# Fitting a helical minibinder to the terminal helices of profilin

A protein surface that mixes aromatic rings with polar groups poses a double problem. A binder has to cover the rings closely enough to displace water, while leaving each polar group either solvated or paired. Vertebrate profilin, a small actin-binding protein, presents such a surface where its first and last helices meet, and this was the target for a minibinder of 63 residues.

Target sequence: MSWNSYVDNMMADGQCQDAAIAGYKDNPGVWAKVDGGSFEHISKADIDALLCKDTSHMFTNGLNLGKDRCSALRHNFETDSTLDLRTKSKDGGPTYNITVGKGVQCLVFAKGKEGVHGGVVNKKVYDMIVYLKKSGY

Starting binder: SMTMTEIRRDLFVMVGIRLAEKLNGGASDEAIAELERRGEAMSDAELDREIEKLAKAVEAASQ

Computed backbone of the complex, before any changes:
């Protein structure tokens, strides 16, 4: 079974436009992605910024995730294993909610479609990350 | 796409294989088939408990 099946599970109900899983510990790099999606080119620098202990920078300056420039909304890695972000508008276009889940070895990413509430995206990531953490991932 | 029950079964087998790697240097085909059989026989609640138990054993074996 491949990690792509886990991404497919998160995508299945049509609420998210993208999802991905990336390792940050013993097996760093993208484990699974949607081809052509926003997260396809998540870099090591993107991951390092997400994992930075000093969270003030992401709230004042934002973050990059692959192609997306994001504002940080809530940093809850230490409490419910999630970080909520929102993409910045380009030329007055739409913004999207992103949640990042932090496991023991990996990060889980989901990006909602236009109009999908951040709570919906958060629950999807939270439900997956709880399972991966219990399994040691 | 996989259901959440199928994900539970897959995680159970993956963690079981990791434990065999730590304790025995690998998992035989017979050991993997037994893990798969056990995963199919368990309820979601049983899978949750067994995954956590095996993951703790992997952590202990890694120290």

All structures and outcomes were computed rather than measured, with shifts in binding read from the score that a structure prediction model gave each variant's interface.

In the starting complex, the binder's first helix lay across profilin's W3, Y6, Y131 and Y137, and its third helix met profilin's K134 and S135. Each variant made one change to the working design, the best sequence found up to that point, and was compared with it.

## Around the binder's three helices

The first variant, D48F, was far inferior to the starting design by the score. Binder D48, in the third helix, had only grazed target Y131, and with phenylalanine there the binder could not be placed reliably. A large nonpolar ring may have been a poor substitute for a small acid so near target K134. The change was discarded.

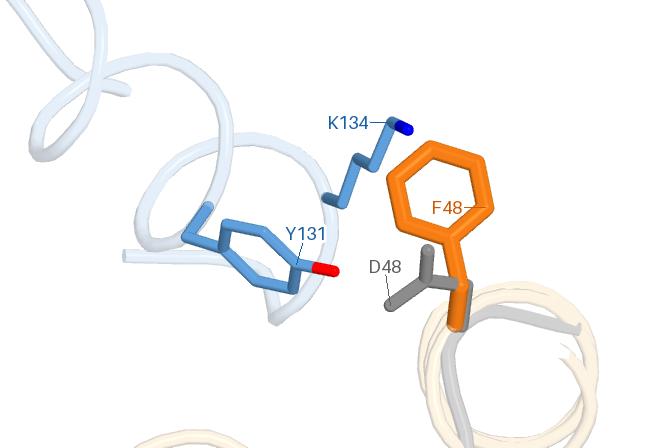
D48F laid onto the earlier pose near target Y131 and K134, with the old side chain gray, the new one orange and target residues blue. These views use one predicted model apiece and draw its polar contacts as dashes; the description keeps to bonds found in a majority of the models.

A31Q left predicted binding about the same. Neither alanine nor glutamine at this site in the binder's second helix made lasting contact with profilin, so the added amide apparently had nothing to engage. The working design kept A31.

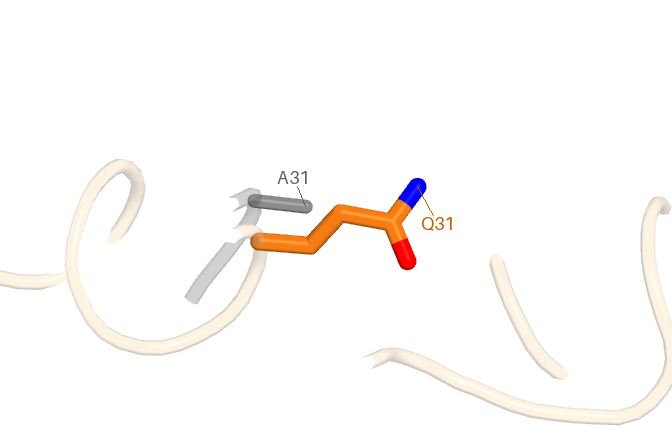
A31Q, with no target residue near enough to be drawn.

M4S was predicted to boost binding greatly. Near the start of the first helix, binder M4 had rested against target Y131, which the smaller serine scarcely reached. The surrounding contacts rearranged: binder I7 moved from target Y6 and N9 to Y131, binder R18 gained contact with target Y137, and binder S1 left target D8. Removing the bulky methionine may have let the helix settle more favorably along the aromatic surface. This variant became the working design.

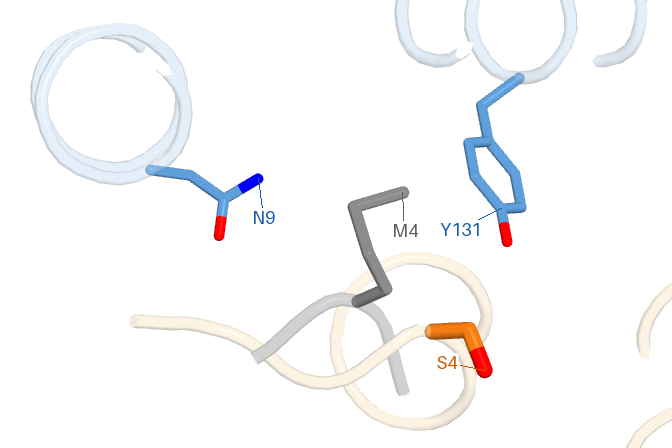
M4S beside target N9 and Y131.

With D48Y, predicted binding fell sharply. In the new working design, binder D48 formed a salt bridge with target K134. Tyrosine could not supply that negative charge, and the variant had no dependable docked arrangement. As with phenylalanine, lost charge, added bulk or both could have been responsible. D48 stayed.

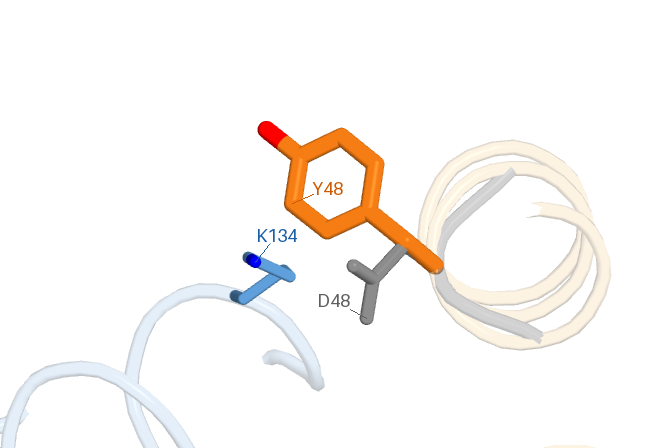
D48Y laid onto the earlier pose beside target K134.

## The binder's leading loop and the middle of its first helix

The M2A variant proved much inferior by the score and was set aside. Binder M2, in the leading loop, had lain against target S5 and made a backbone hydrogen bond to target N9, whereas the alanine variant's placement was uncertain. Since alanine retains the same backbone groups, the result suggested that the long methionine side chain helped seat the loop.

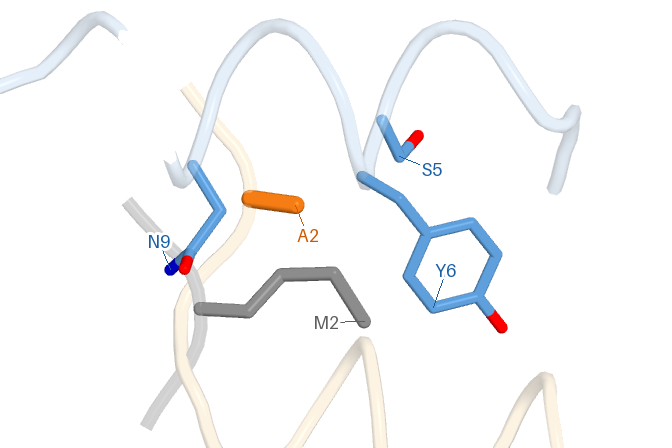
M2A with target S5, Y6 and N9.

L11E was predicted to diminish binding severely. Binder L11 occupied the center of the interface, among target Y6, Y131, L132, S135 and Y137, and no convincing complex emerged once it became glutamate. Burying a carboxylate strips away its water, a cost that this largely nonpolar hollow probably could not repay. Leucine was retained.

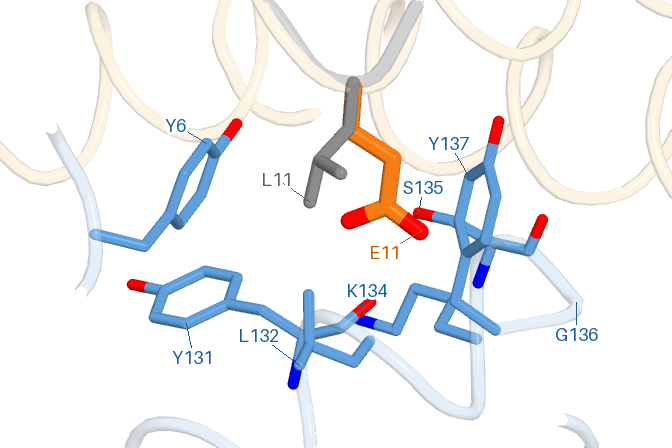
L11E laid onto the earlier pose among target Y6, Y131, L132, S135 and Y137.

M14R gave a variant superior by the score. Binder M14, about a helical turn beyond L11, had leaned on target W3 and Y137. Arginine preserved those contacts and added a hydrogen bond to the backbone of target M1. Its methylene chain and flat guanidinium group can lie against aromatic rings while its tip donates hydrogen bonds, a combination that plausibly suited this spot. M14R joined M4S in the working design.

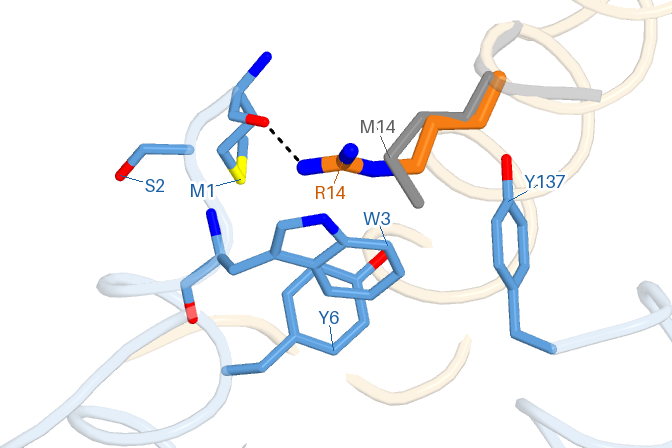
M14R with target M1, S2, W3, Y6 and Y137.

## The binder's second helix

D29P made no appreciable difference to the score. Neither the aspartate nor the proline engaged profilin consistently. Proline often disrupts helices but is more easily accommodated near their beginnings, which may explain the tolerance here. The change was not carried forward.

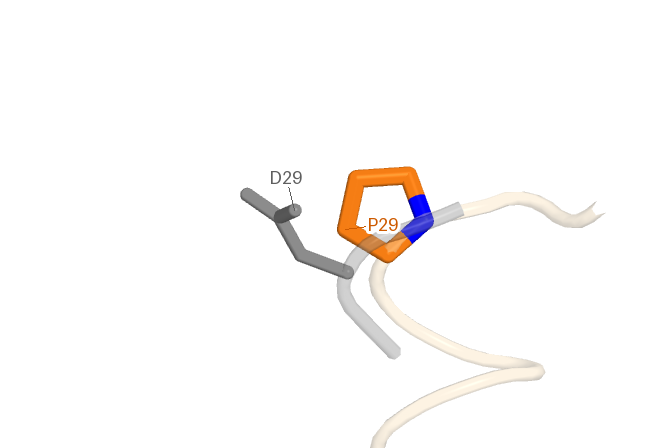
D29P, with no target residue within drawing distance.

## The first helix opposite target Y131

Predicted binding dropped steeply with I7E. Binder I7 had pressed against the ring of target Y131, and the glutamate variant could not be docked with any certainty. As at binder position 11, a charge seemed ill suited to a place where hydrocarbon had covered an aromatic surface.

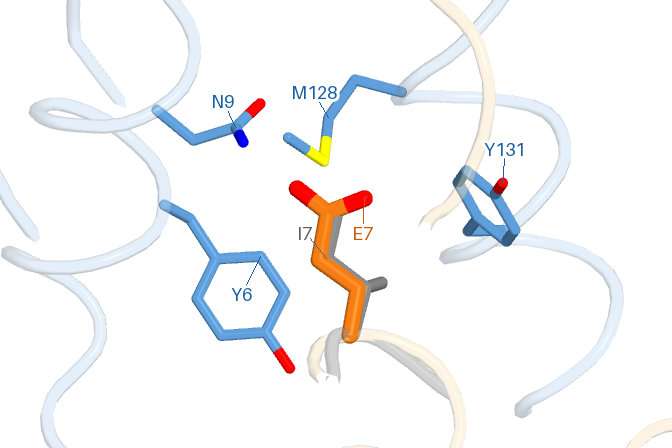
I7E laid onto the earlier pose near target Y6, N9, M128 and Y131.

I7V, too, was far inferior by the score. Valine still touched target Y131 and shares isoleucine's branching next to the backbone, but it is one carbon smaller. The unchanged contact did not explain so large a loss, although a looser fit was a possibility.

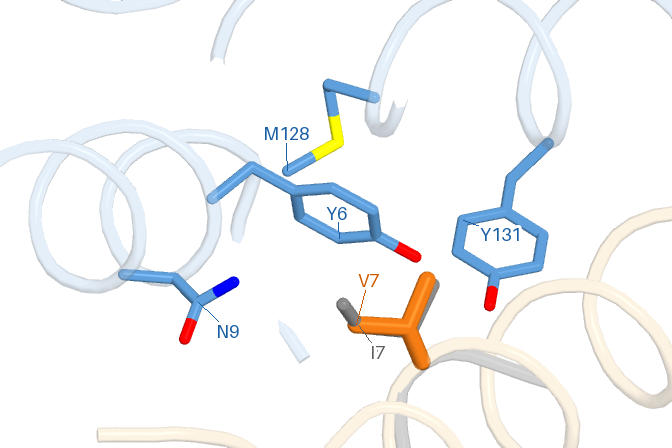
I7V with target Y6, N9, M128 and Y131.

The I7L change was predicted to diminish binding markedly. Leucine reached target Y6 and M128 as well as Y131, while binder L11 lost its contact with target Y137. Leucine matches isoleucine in size but branches farther out, so its shape may have disturbed the neighboring fit. Touching more of the target did not ensure a better design, and I7 remained in place.

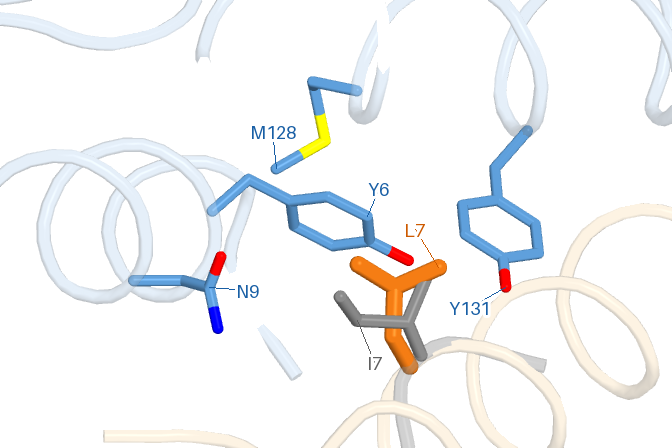
I7L among target Y6, N9, M128 and Y131.

## The flanks of the site, at target K134 and W3

D48E scored about level with the working design. By this stage binder D48 only brushed target K134. The longer glutamate formed a salt bridge with that lysine, but the hydrogen bond from binder R8 to target Y131 disappeared, and the gain and loss may have offset each other. The change was not adopted.

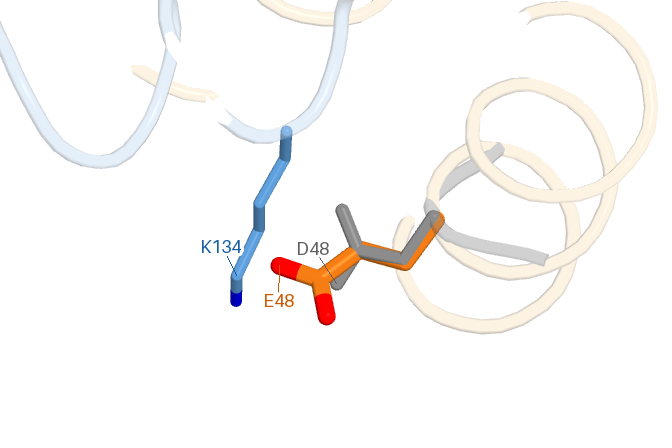
D48E beside target K134.

R14E was predicted to weaken binding greatly. Glutamate touched target M1 and Y137 but lacked arginine's contact with target W3 and its hydrogen bond to the M1 backbone. Binder M2 also lost contact with target M1. A carboxylate cannot donate a hydrogen bond and is a poor partner for the face of a tryptophan ring, either of which could have contributed.

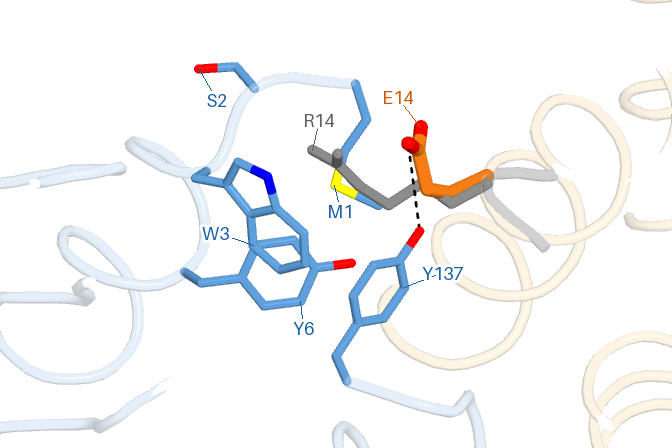
R14E with target M1, S2, W3, Y6 and Y137.

By the score, R14I was far inferior as well. Where arginine had spanned target M1, W3 and Y137, isoleucine yielded no trustworthy complex to inspect. A short, branched hydrocarbon presumably offered neither the reach nor the polar tip that served this position. The working design kept R14.

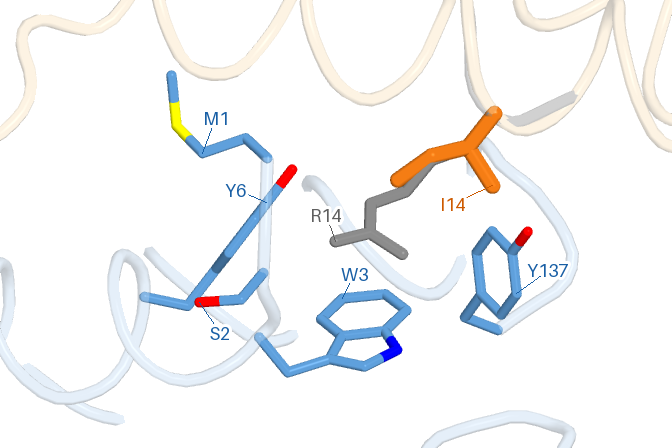
R14I laid onto the earlier pose near target M1, W3, Y6 and Y137.

E52T was predicted to boost binding. Both glutamate and threonine at this site in the binder's third helix made only glancing contact with target K134, so the contacts did not account for the gain. E52T was carried forward with M4S and M14R.

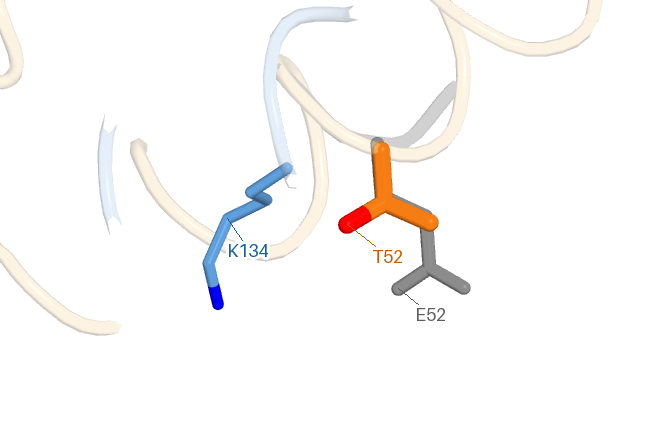
E52T beside target K134.

## The first helix along the aromatic surface

R14Q was much inferior to this updated working design by the score. Glutamine merely skimmed target M1, W3, Y6 and Y137, without arginine's backbone hydrogen bond or its close fit against the rings. An amide can donate hydrogen bonds, so that ability alone was apparently insufficient in a shorter, neutral side chain.

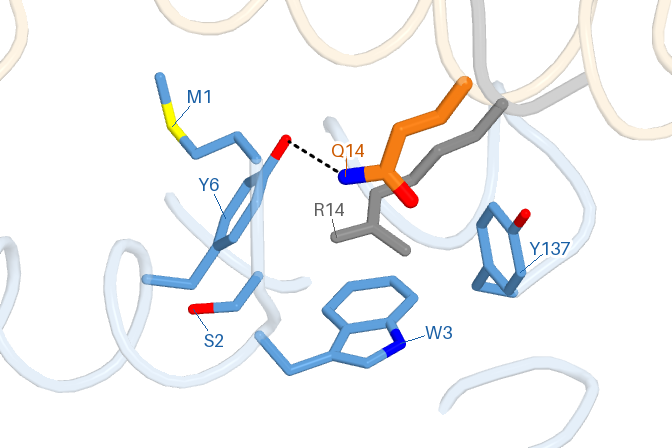
R14Q with target M1, S2, W3, Y6 and Y137.

R14E, now made in the design containing T52, again sharply diminished predicted binding. Glutamate lay against target M1 and Y137 as before, giving up target W3 and the backbone hydrogen bond. This time binder D10 also lost its packing against target Y6. The same outcome in both backgrounds strengthened the inference that an acid did not suit this position.

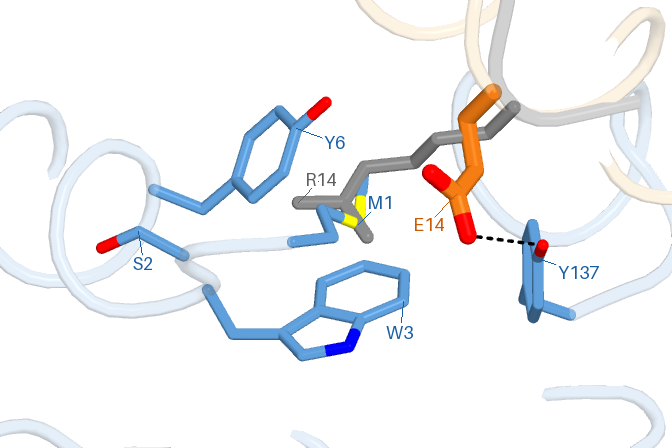
R14E in the T52 background, with target M1, W3, Y6 and Y137.

The I7A variant was far inferior by the score. Alanine lost isoleucine's contact with target Y131 and only just reached target Y6. Farther away, binder M2 lost its backbone hydrogen bond to target N9, and binder I51 parted from target K134. These scattered losses suggested that I7 helped set the position of the whole binder.

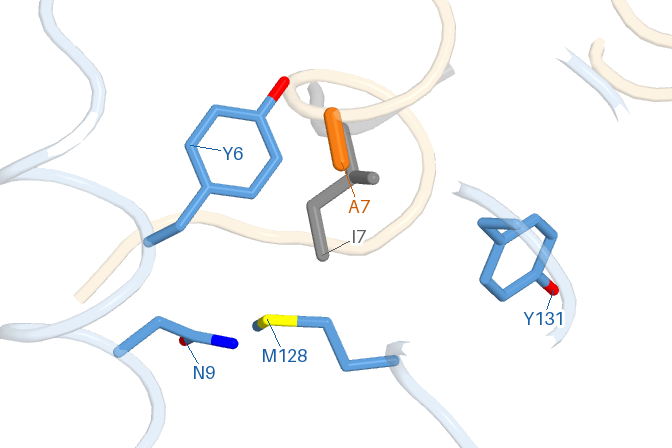
I7A with target Y6, N9, M128 and Y131.

R14L brought a large fall in predicted binding. Leucine held no lasting contact with profilin, and the binder shifted on the surface, losing the hydrogen bond from its R8 to target Y131 and the contact of its L11 with target Y137. Arginine's links to target M1, W3 and Y137 had probably helped keep the helix in register. The working design stayed unchanged.

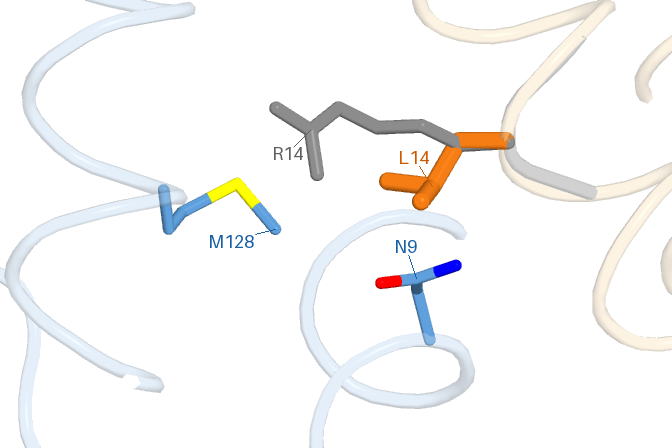
R14L, with the old binder laid onto the new pose and target N9 and M128 drawn.

## The interface as a whole

The best design overall combined M4S, M14R and E52T. It was far superior to the start by the score, and its interface was predicted with confidence.

Final binder: SMTSTEIRRDLFVRVGIRLAEKLNGGASDEAIAELERRGEAMSDAELDREITKLAKAVEAASQ

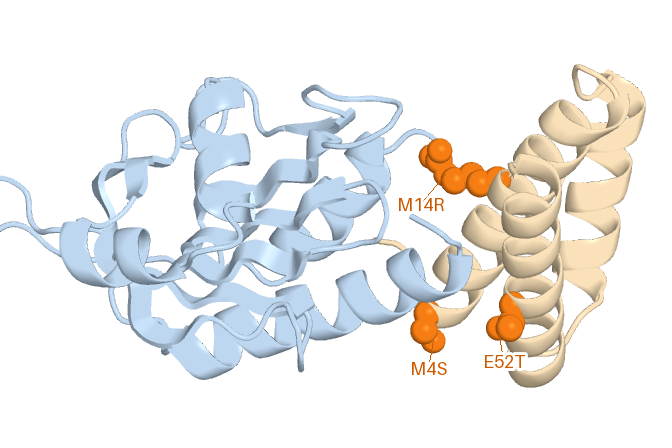
The final complex, with profilin pale blue, the binder pale orange, and the side chains changed by M4S, M14R and E52T as orange spheres.

The predictions favored a binder whose first helix fitted closely over profilin's aromatic rings. Binder L11 supplied the nonpolar center and did not tolerate glutamate. Position 7 called for isoleucine against target Y131, since smaller, differently branched and acidic replacements all fared much worse. At position 14, arginine joined contact with target W3 and Y137 to a hydrogen bond with the target's backbone. It surpassed methionine and far surpassed glutamate, glutamine, isoleucine and leucine. The binder's methionine at position 2 was worth keeping, whereas position 4 did much better with a small serine.

Around this core, binder R8 and D10 formed hydrogen bonds to target Y131 and Y6, respectively, and binder R18 to the backbone of target G136. Binder V15, I51 and A55 covered target S135, though none of these surrounding positions was varied. Near target K134, the predictions accepted either acid at binder position 48 and preferred threonine to glutamate at 52. They argued against aromatic bulk at position 48, negative charge at 7, 11 or 14, and even modest changes of shape at 7.